Designing a nanobody against dynein light chain

The target was dynein light chain: MSDAKVESPAAANAPANGTKPVERKVVVKSVDMSDEMRTDAIKIITDAFDANTIEKDIAANIKRECDRKFGATWHVIVGRNFGSYVTHETKHFLFLYVDQTAVMIFKSG

The starting binder was a nanobody: QVQLQESGGGTVQPGGSLKLSCSAAPESYAFLIGMGWFRQAPGQEREFVAGISLVSGSTYYADSVKGRFTISRDNAMNAVYLQMNSVKAEDTAVYYCAATHWVRITRRPEKYAYWGQGTQVTVSS

A model of the two together, with the target as the first chain:
């Protein structure tokens, strides 16, 4: 009498879709931007943090998406402790924190 | 420092409708990431009712109000609304508007940084 049987992984062990949503806190510090553009820019920024971990890659992602969506030329700084002094096109500036990381975006050129 | 102002509360018959409003000054509203409604009945803890992301427009509802209440926003008016339809006696409560910096709307009141003073909704025959 033999009853060896290999059981496939149960559905309860199916790959979770599996990534918990990352909780992110966004604190806007300074804005000179239309309401519609601000909404779109914050989405671009938060998506970039979801997709990247290195600050340089986050900044590059944001820059490319802003150029694509709003037209060239955007500049992006991502980091924790920096001073800044920039000139930007009117209505094309946003400075905010994602958690403890500062993000400054502006259009110039 | 953000001041939220609720309005629209009052008395409504069971099965009726009521619309609540919550507004903020334009400069405050521009900095908000999400808004929601909580309610507190006498002797009960404050409970989540509905929320909306001011970034994505995504809406969230407590199971007890799903299908009956609708949250919406009007950025031009710097306001969020709660349309309450098919109201029941158990909807009687003080309704609080609240605002959060967290991108993901949450049922947890401690994640909300700003609160209104509340508006009474009474469902009575």

Numbering runs sequentially along each chain, without an antibody scheme. The site on the target comprised a charged loop (P21 to K25), a valine-rich strand (V26 to V31) and a helix bearing R38, I42 and K43. The binder's CDR3 lay along the loop and strand, where H101 and V103 made backbone hydrogen bonds with target V26 and R24, and K111 formed a salt bridge with target E23. In CDR1, F31 and I33 covered the strand's valines, while V55 in CDR2 rested against the helix.

All structures and changes in binding came from computation, not measurement. Each variant was built on the best design so far, the incumbent, and compared with it.

1. With V103Y in CDR3, the complex was predicted to be less stable. Besides its backbone bond, the valine had packed against target R24 and V26. The variant could not be placed reliably, which suggested that a large aromatic ring fitted poorly there.

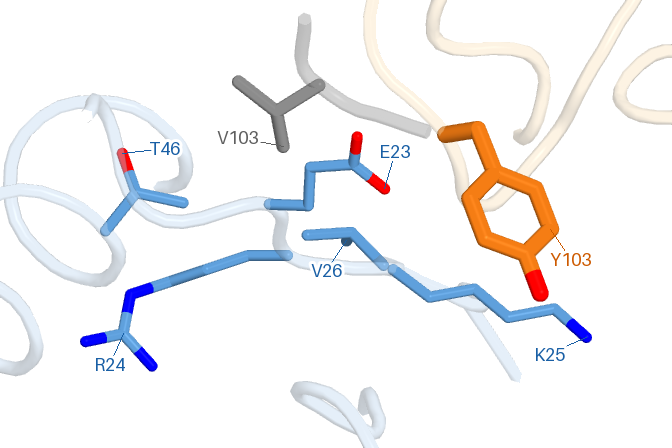
V103Y overlaid on the earlier pose near target R24, V26 and T46, with the old side chain gray, the new one orange and target residues blue. The close-ups each come from a single predicted structure, whose polar contacts are dashed; the text follows the consensus of the predictions, so the two can differ.

2. The CDR3 edit R108F probably made a worse binder, according to the prediction. The arginine had only grazed target E23, yet no dependable pose emerged without it. Its positive charge may have helped near that acidic residue even without close contact.

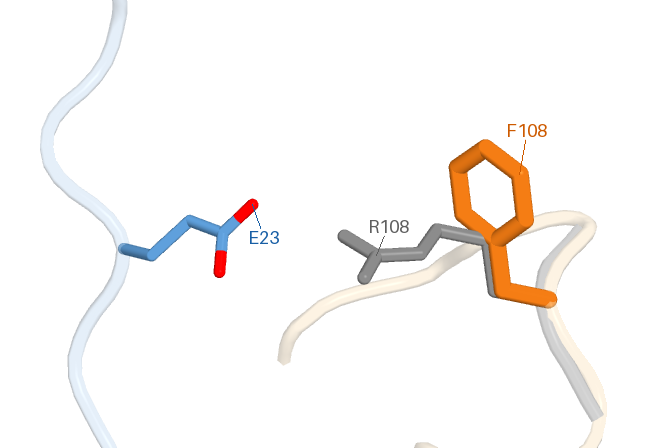
R108F overlaid on the earlier pose, with target E23.

3. Carrying W102E and R104F, the binder formed a weaker predicted interaction than the incumbent. W102 had lain across target E23, R24 and K25, and R104 against target P21. The new arrangement was uncertain. Losing the broad tryptophan ring was a plausible cost, but the two edits were not separated.

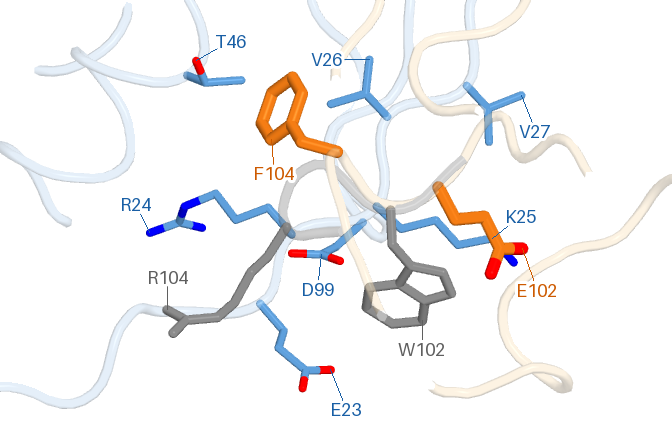
W102E and R104F overlaid on the earlier pose, with target E23, R24 and K25.

4. The variant with A30H and I33V in CDR1 was expected to bind about as well as the incumbent. In a shifted pose, H30 kept the backbone hydrogen bond to target R38, touched target V31 and hydrogen-bonded to target D35. The smaller V33 still reached target V26. The added contacts brought no net gain, and neither edit was kept.

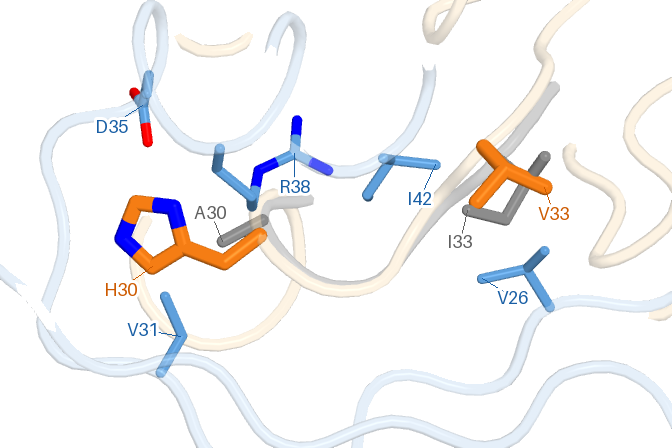
A30H and I33V with target V26, V31, D35 and R38.

5. Once the binder acquired I33K, the modelled complex was less stable. The isoleucine had made a hydrophobic contact with target V26, and the variant had no convincing pose. Placing a charge against this nonpolar surface was probably costly.

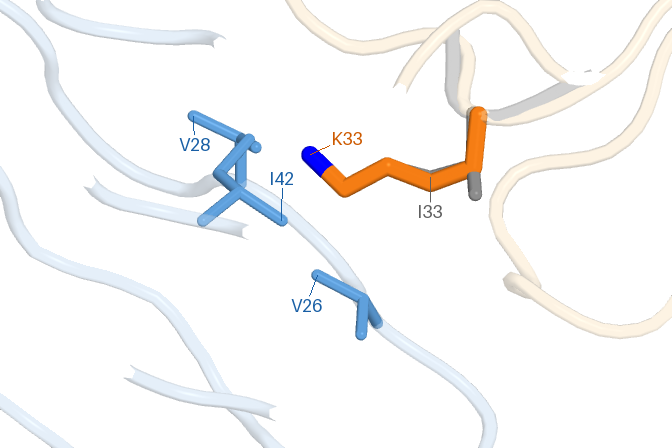
I33K overlaid on the earlier pose, with target V26, V28 and I42.

6. Together, V55F and H101V gave what was predicted to be a worse binder. V55 had rested on target I42 and K43, and H101 on target K25 and V27. Phenylalanine might have crowded the helix, or valine might have been too short at 101, but without a trustworthy pose or separate tests the cause stayed open.

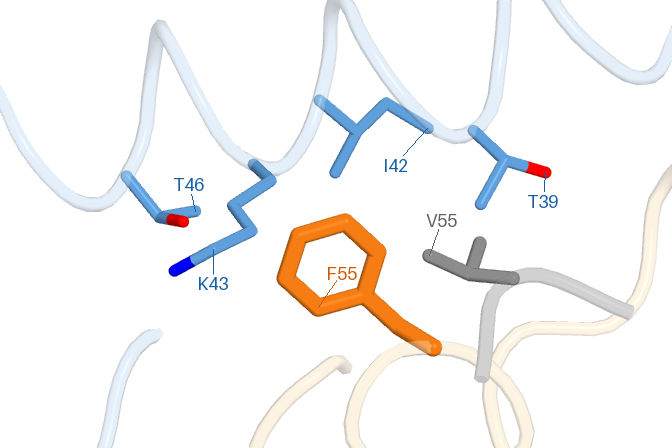
V55F with target T39, I42, K43 and T46.

7. With L54T in CDR2, the computed interaction was weaker than the incumbent's. The leucine had merely brushed target T39, and the variant with the smaller, polar threonine could not be positioned with confidence. The contacts did not explain the loss.

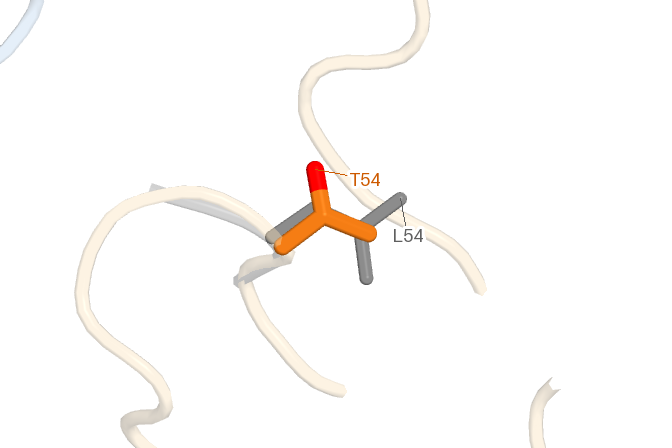
L54T overlaid on the earlier pose.

8. The variant with T59I and A113E was predicted to bind more avidly than the incumbent. Neither original residue had made lasting contact with the target. The pose shifted, and E113 in CDR3 formed a salt bridge with target K25, while I59 in CDR2 remained unengaged. The charge pair was a plausible explanation, although neither edit was tested alone. Both were carried forward.

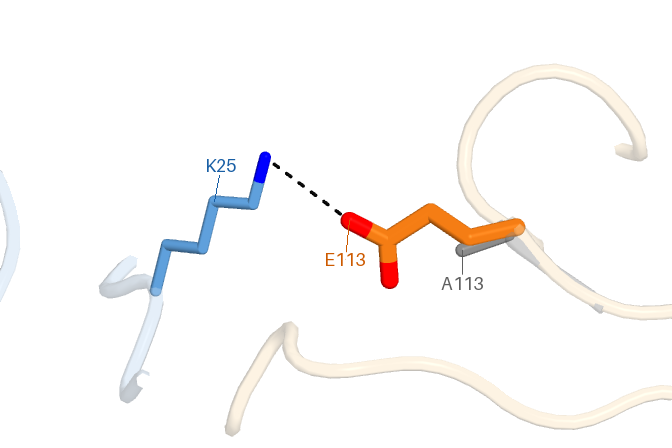
A113E with target K25, the earlier binder overlaid on the variant's pose.

9. With H101L, the complex was expected to be more stable. Leucine preserved the backbone bond with target V26 and the packing against target K25, but gave up histidine's contact with target V27. Its nonpolar side chain may have better suited the hydrocarbon stem of the lysine. The edit joined the incumbent.

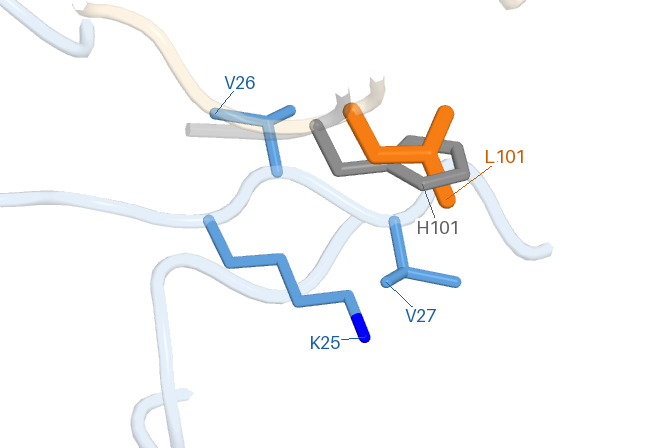
H101L with target K25, V26 and V27.

10. V103Y, tried on this incumbent, was predicted to make a far worse binder. Tyrosine retained valine's backbone bond and packing with target R24 and also reached target T46. However, the pose moved and binder I33 lost contact with target I42. Making room for the ring may have disturbed the fit elsewhere.

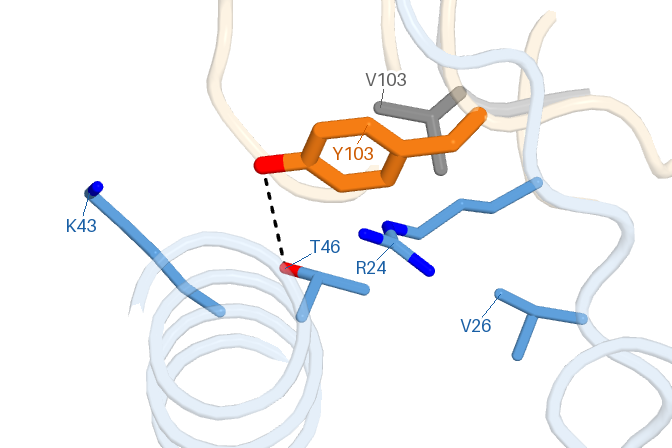
V103Y with target R24, V26, K43 and T46.

11. Carrying W102Y, the binder roughly matched the incumbent in predicted strength. The pose shifted, and tyrosine lay against target E23 and K25 without tryptophan's contact to target R24. A smaller aromatic ring seemed adequate, but the edit was not kept.

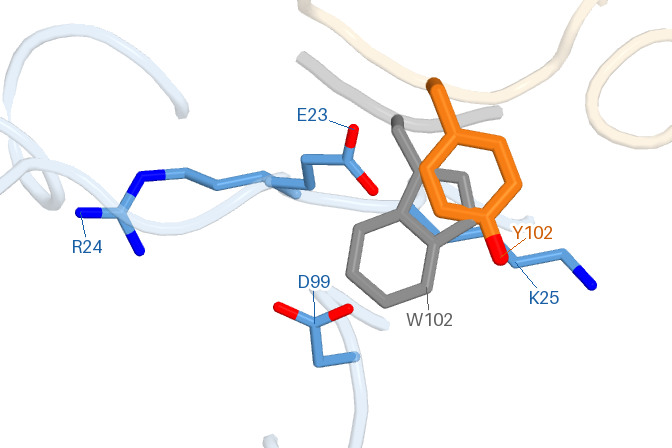
W102Y with target E23, R24 and K25.

12. The variant combining W102Y and K111R was expected to bind about as well as the incumbent. In a shifted pose, Y102 touched only target K25, while R111 took over lysine's salt bridge with target E23. Conserving the aromatic character and the charge apparently sufficed, and the incumbent stayed.

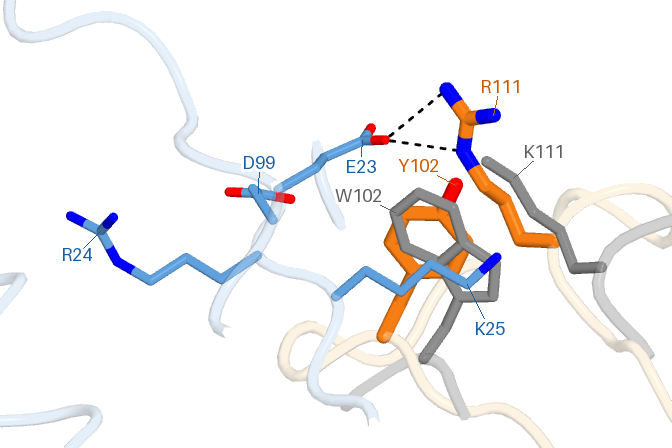
W102Y and K111R with target E23, R24 and K25.

13. When the binder acquired V55I, the computed complex became more stable. Like valine, isoleucine sat against target I42 and K43, and its extra carbon may have filled the space more snugly. Elsewhere, binder Y60 met target S8, while binder I33 parted from target I42. The edit was retained.

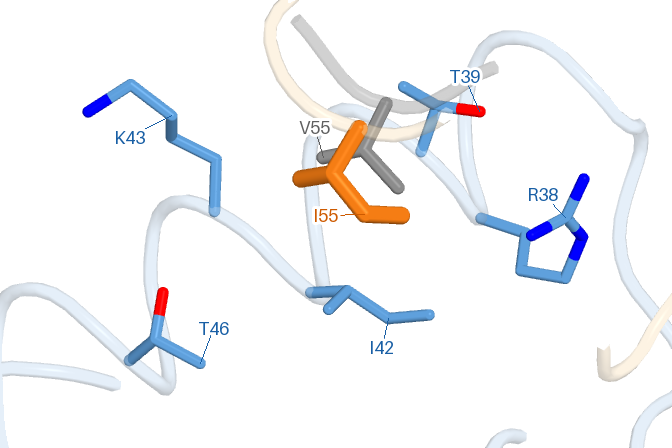
V55I with target T39, I42, K43 and T46.

14. A30S with R104P was predicted to give a better binder. Serine maintained the backbone bond to target R38. R104 had by now been hydrogen-bonding to the backbone of target V22, whereas proline nestled against target P21 and E23. The pose shifted, and binder I33 regained target I42. Proline may also have stiffened CDR3 usefully, though neither edit could be credited alone. Both were carried forward.

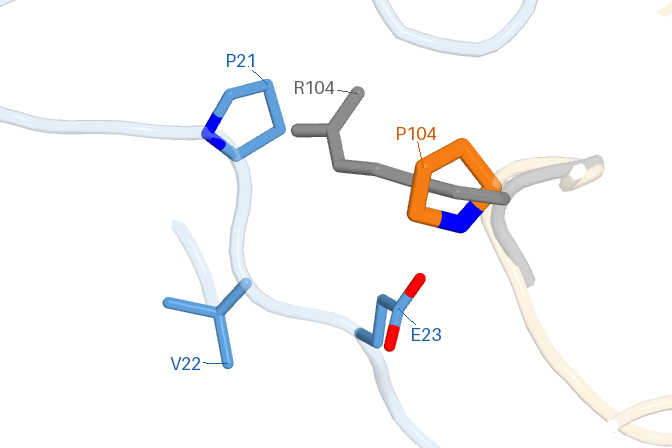
R104P with target P21, V22 and E23.

15. With V103Y in this background, the modelled interaction was far weaker than the incumbent's. Valine had bonded to the backbone of target R24 and fitted against target R24 and T46, whereas the variant yielded no reliable pose. Tyrosine had now fared badly in three backgrounds, consistent with a lack of room.

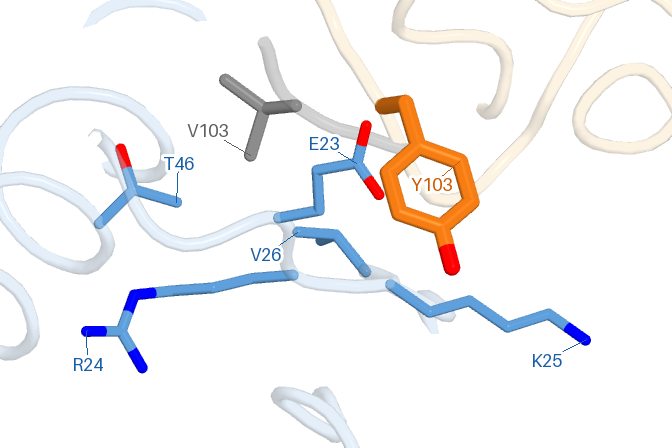
V103Y overlaid on the earlier pose, with target R24, V26 and T46.

16. The K111R variant was predicted to bind about as avidly as the incumbent. Arginine again preserved the salt bridge with target E23. As the pose shifted, binder T106 touched that glutamate too, but binder E113 lost its bridge to target K25. These changes may have cancelled out, and lysine was kept.

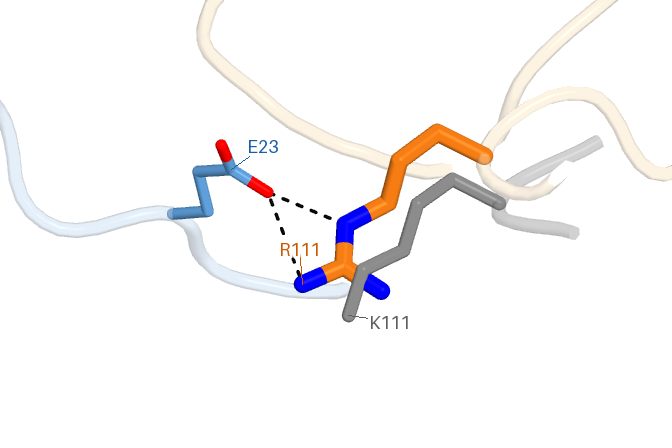
K111R with target E23.

17. With W102R, the complex was expected to be far less stable. Tryptophan had spanned target E23, R24 and K25. The variant adopted a different pose, in which R102 made a backbone hydrogen bond to target N61 and a salt bridge with target E65, while pressing against the like-charged target R68. Arginine probably made a poor substitute for an aromatic ring beside the target's positive R24 and K25.

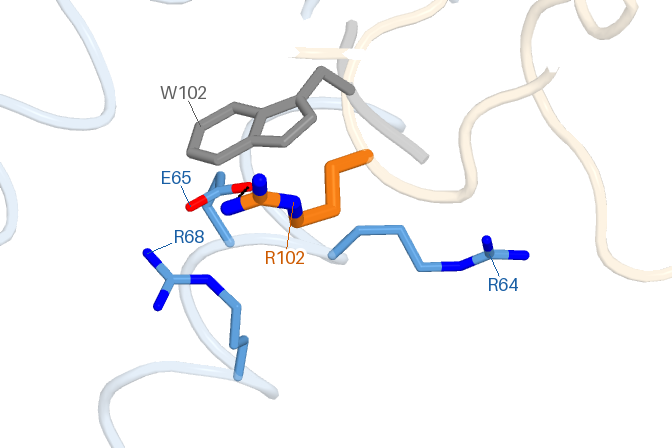
W102R with target R64, E65 and R68, the earlier binder overlaid on the variant's pose.

18. S30K with Y60G was probably a neutral change, by prediction. Lysine kept the bond to target R38, as suits a contact made through the backbone. Glycine gave up tyrosine's packing against target P9, the pose moved, and binder I33 left target I42. The contacts did not explain why these losses carried no net cost, and neither edit was adopted.

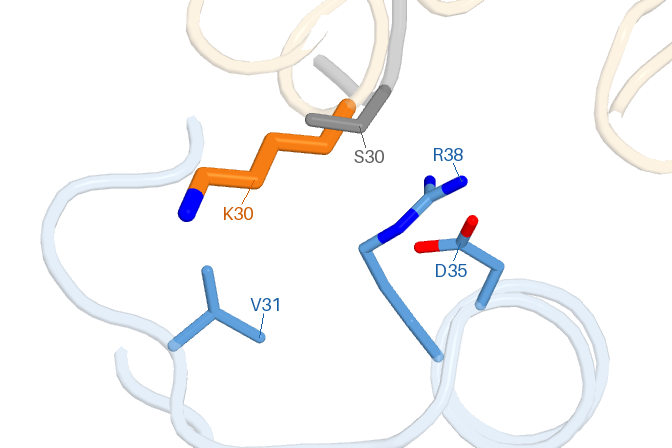
S30K with target V31, D35 and R38.

The best design overall was variant 14, which carried A30S, V55I, T59I, H101L, R104P and A113E. It was predicted to bind far better than the starting nanobody, and its interface was modelled with confidence.

Its sequence was: QVQLQESGGGTVQPGGSLKLSCSAAPESYSFLIGMGWFRQAPGQEREFVAGISLISGSIYYADSVKGRFTISRDNAMNAVYLQMNSVKAEDTAVYYCAATLWVPITRRPEKYEYWGQGTQVTVSS

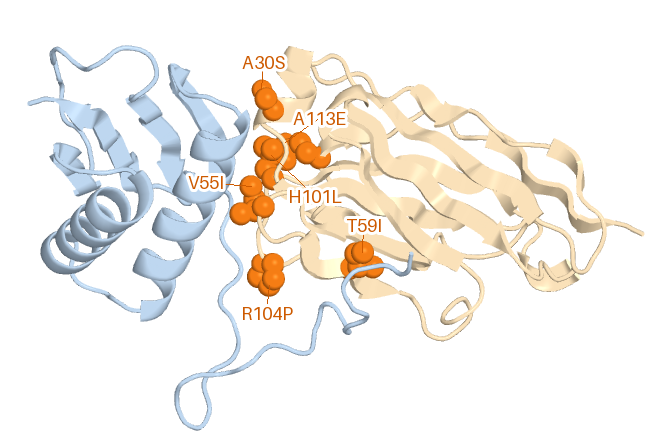
The final complex, with the target pale blue, the binder pale orange and side chains that differ from the start as orange spheres.

The predictions favored a CDR3 that paired its backbone with target R24 and V26, using leucine at 101, an aromatic ring at 102 and a compact valine at 103. Complementary charges surrounded this segment: binder R108 and either lysine or arginine at 111 faced target E23, and binder E113 faced target K25. Proline at 104 suited the target's loop, though it, like E113, was tested only alongside another edit. On the strand and helix, the favored binder residues were hydrophobic, namely F31, I33 and I55, while position 30 kept its backbone bond with several different side chains.

The predictions disfavored tyrosine at binder position 103, lysine at 33, arginine at 102, threonine at 54 and phenylalanine at 108. Extra contacts alone did not ensure a gain, and the favored design combined backbone pairing with close nonpolar packing and matched charges.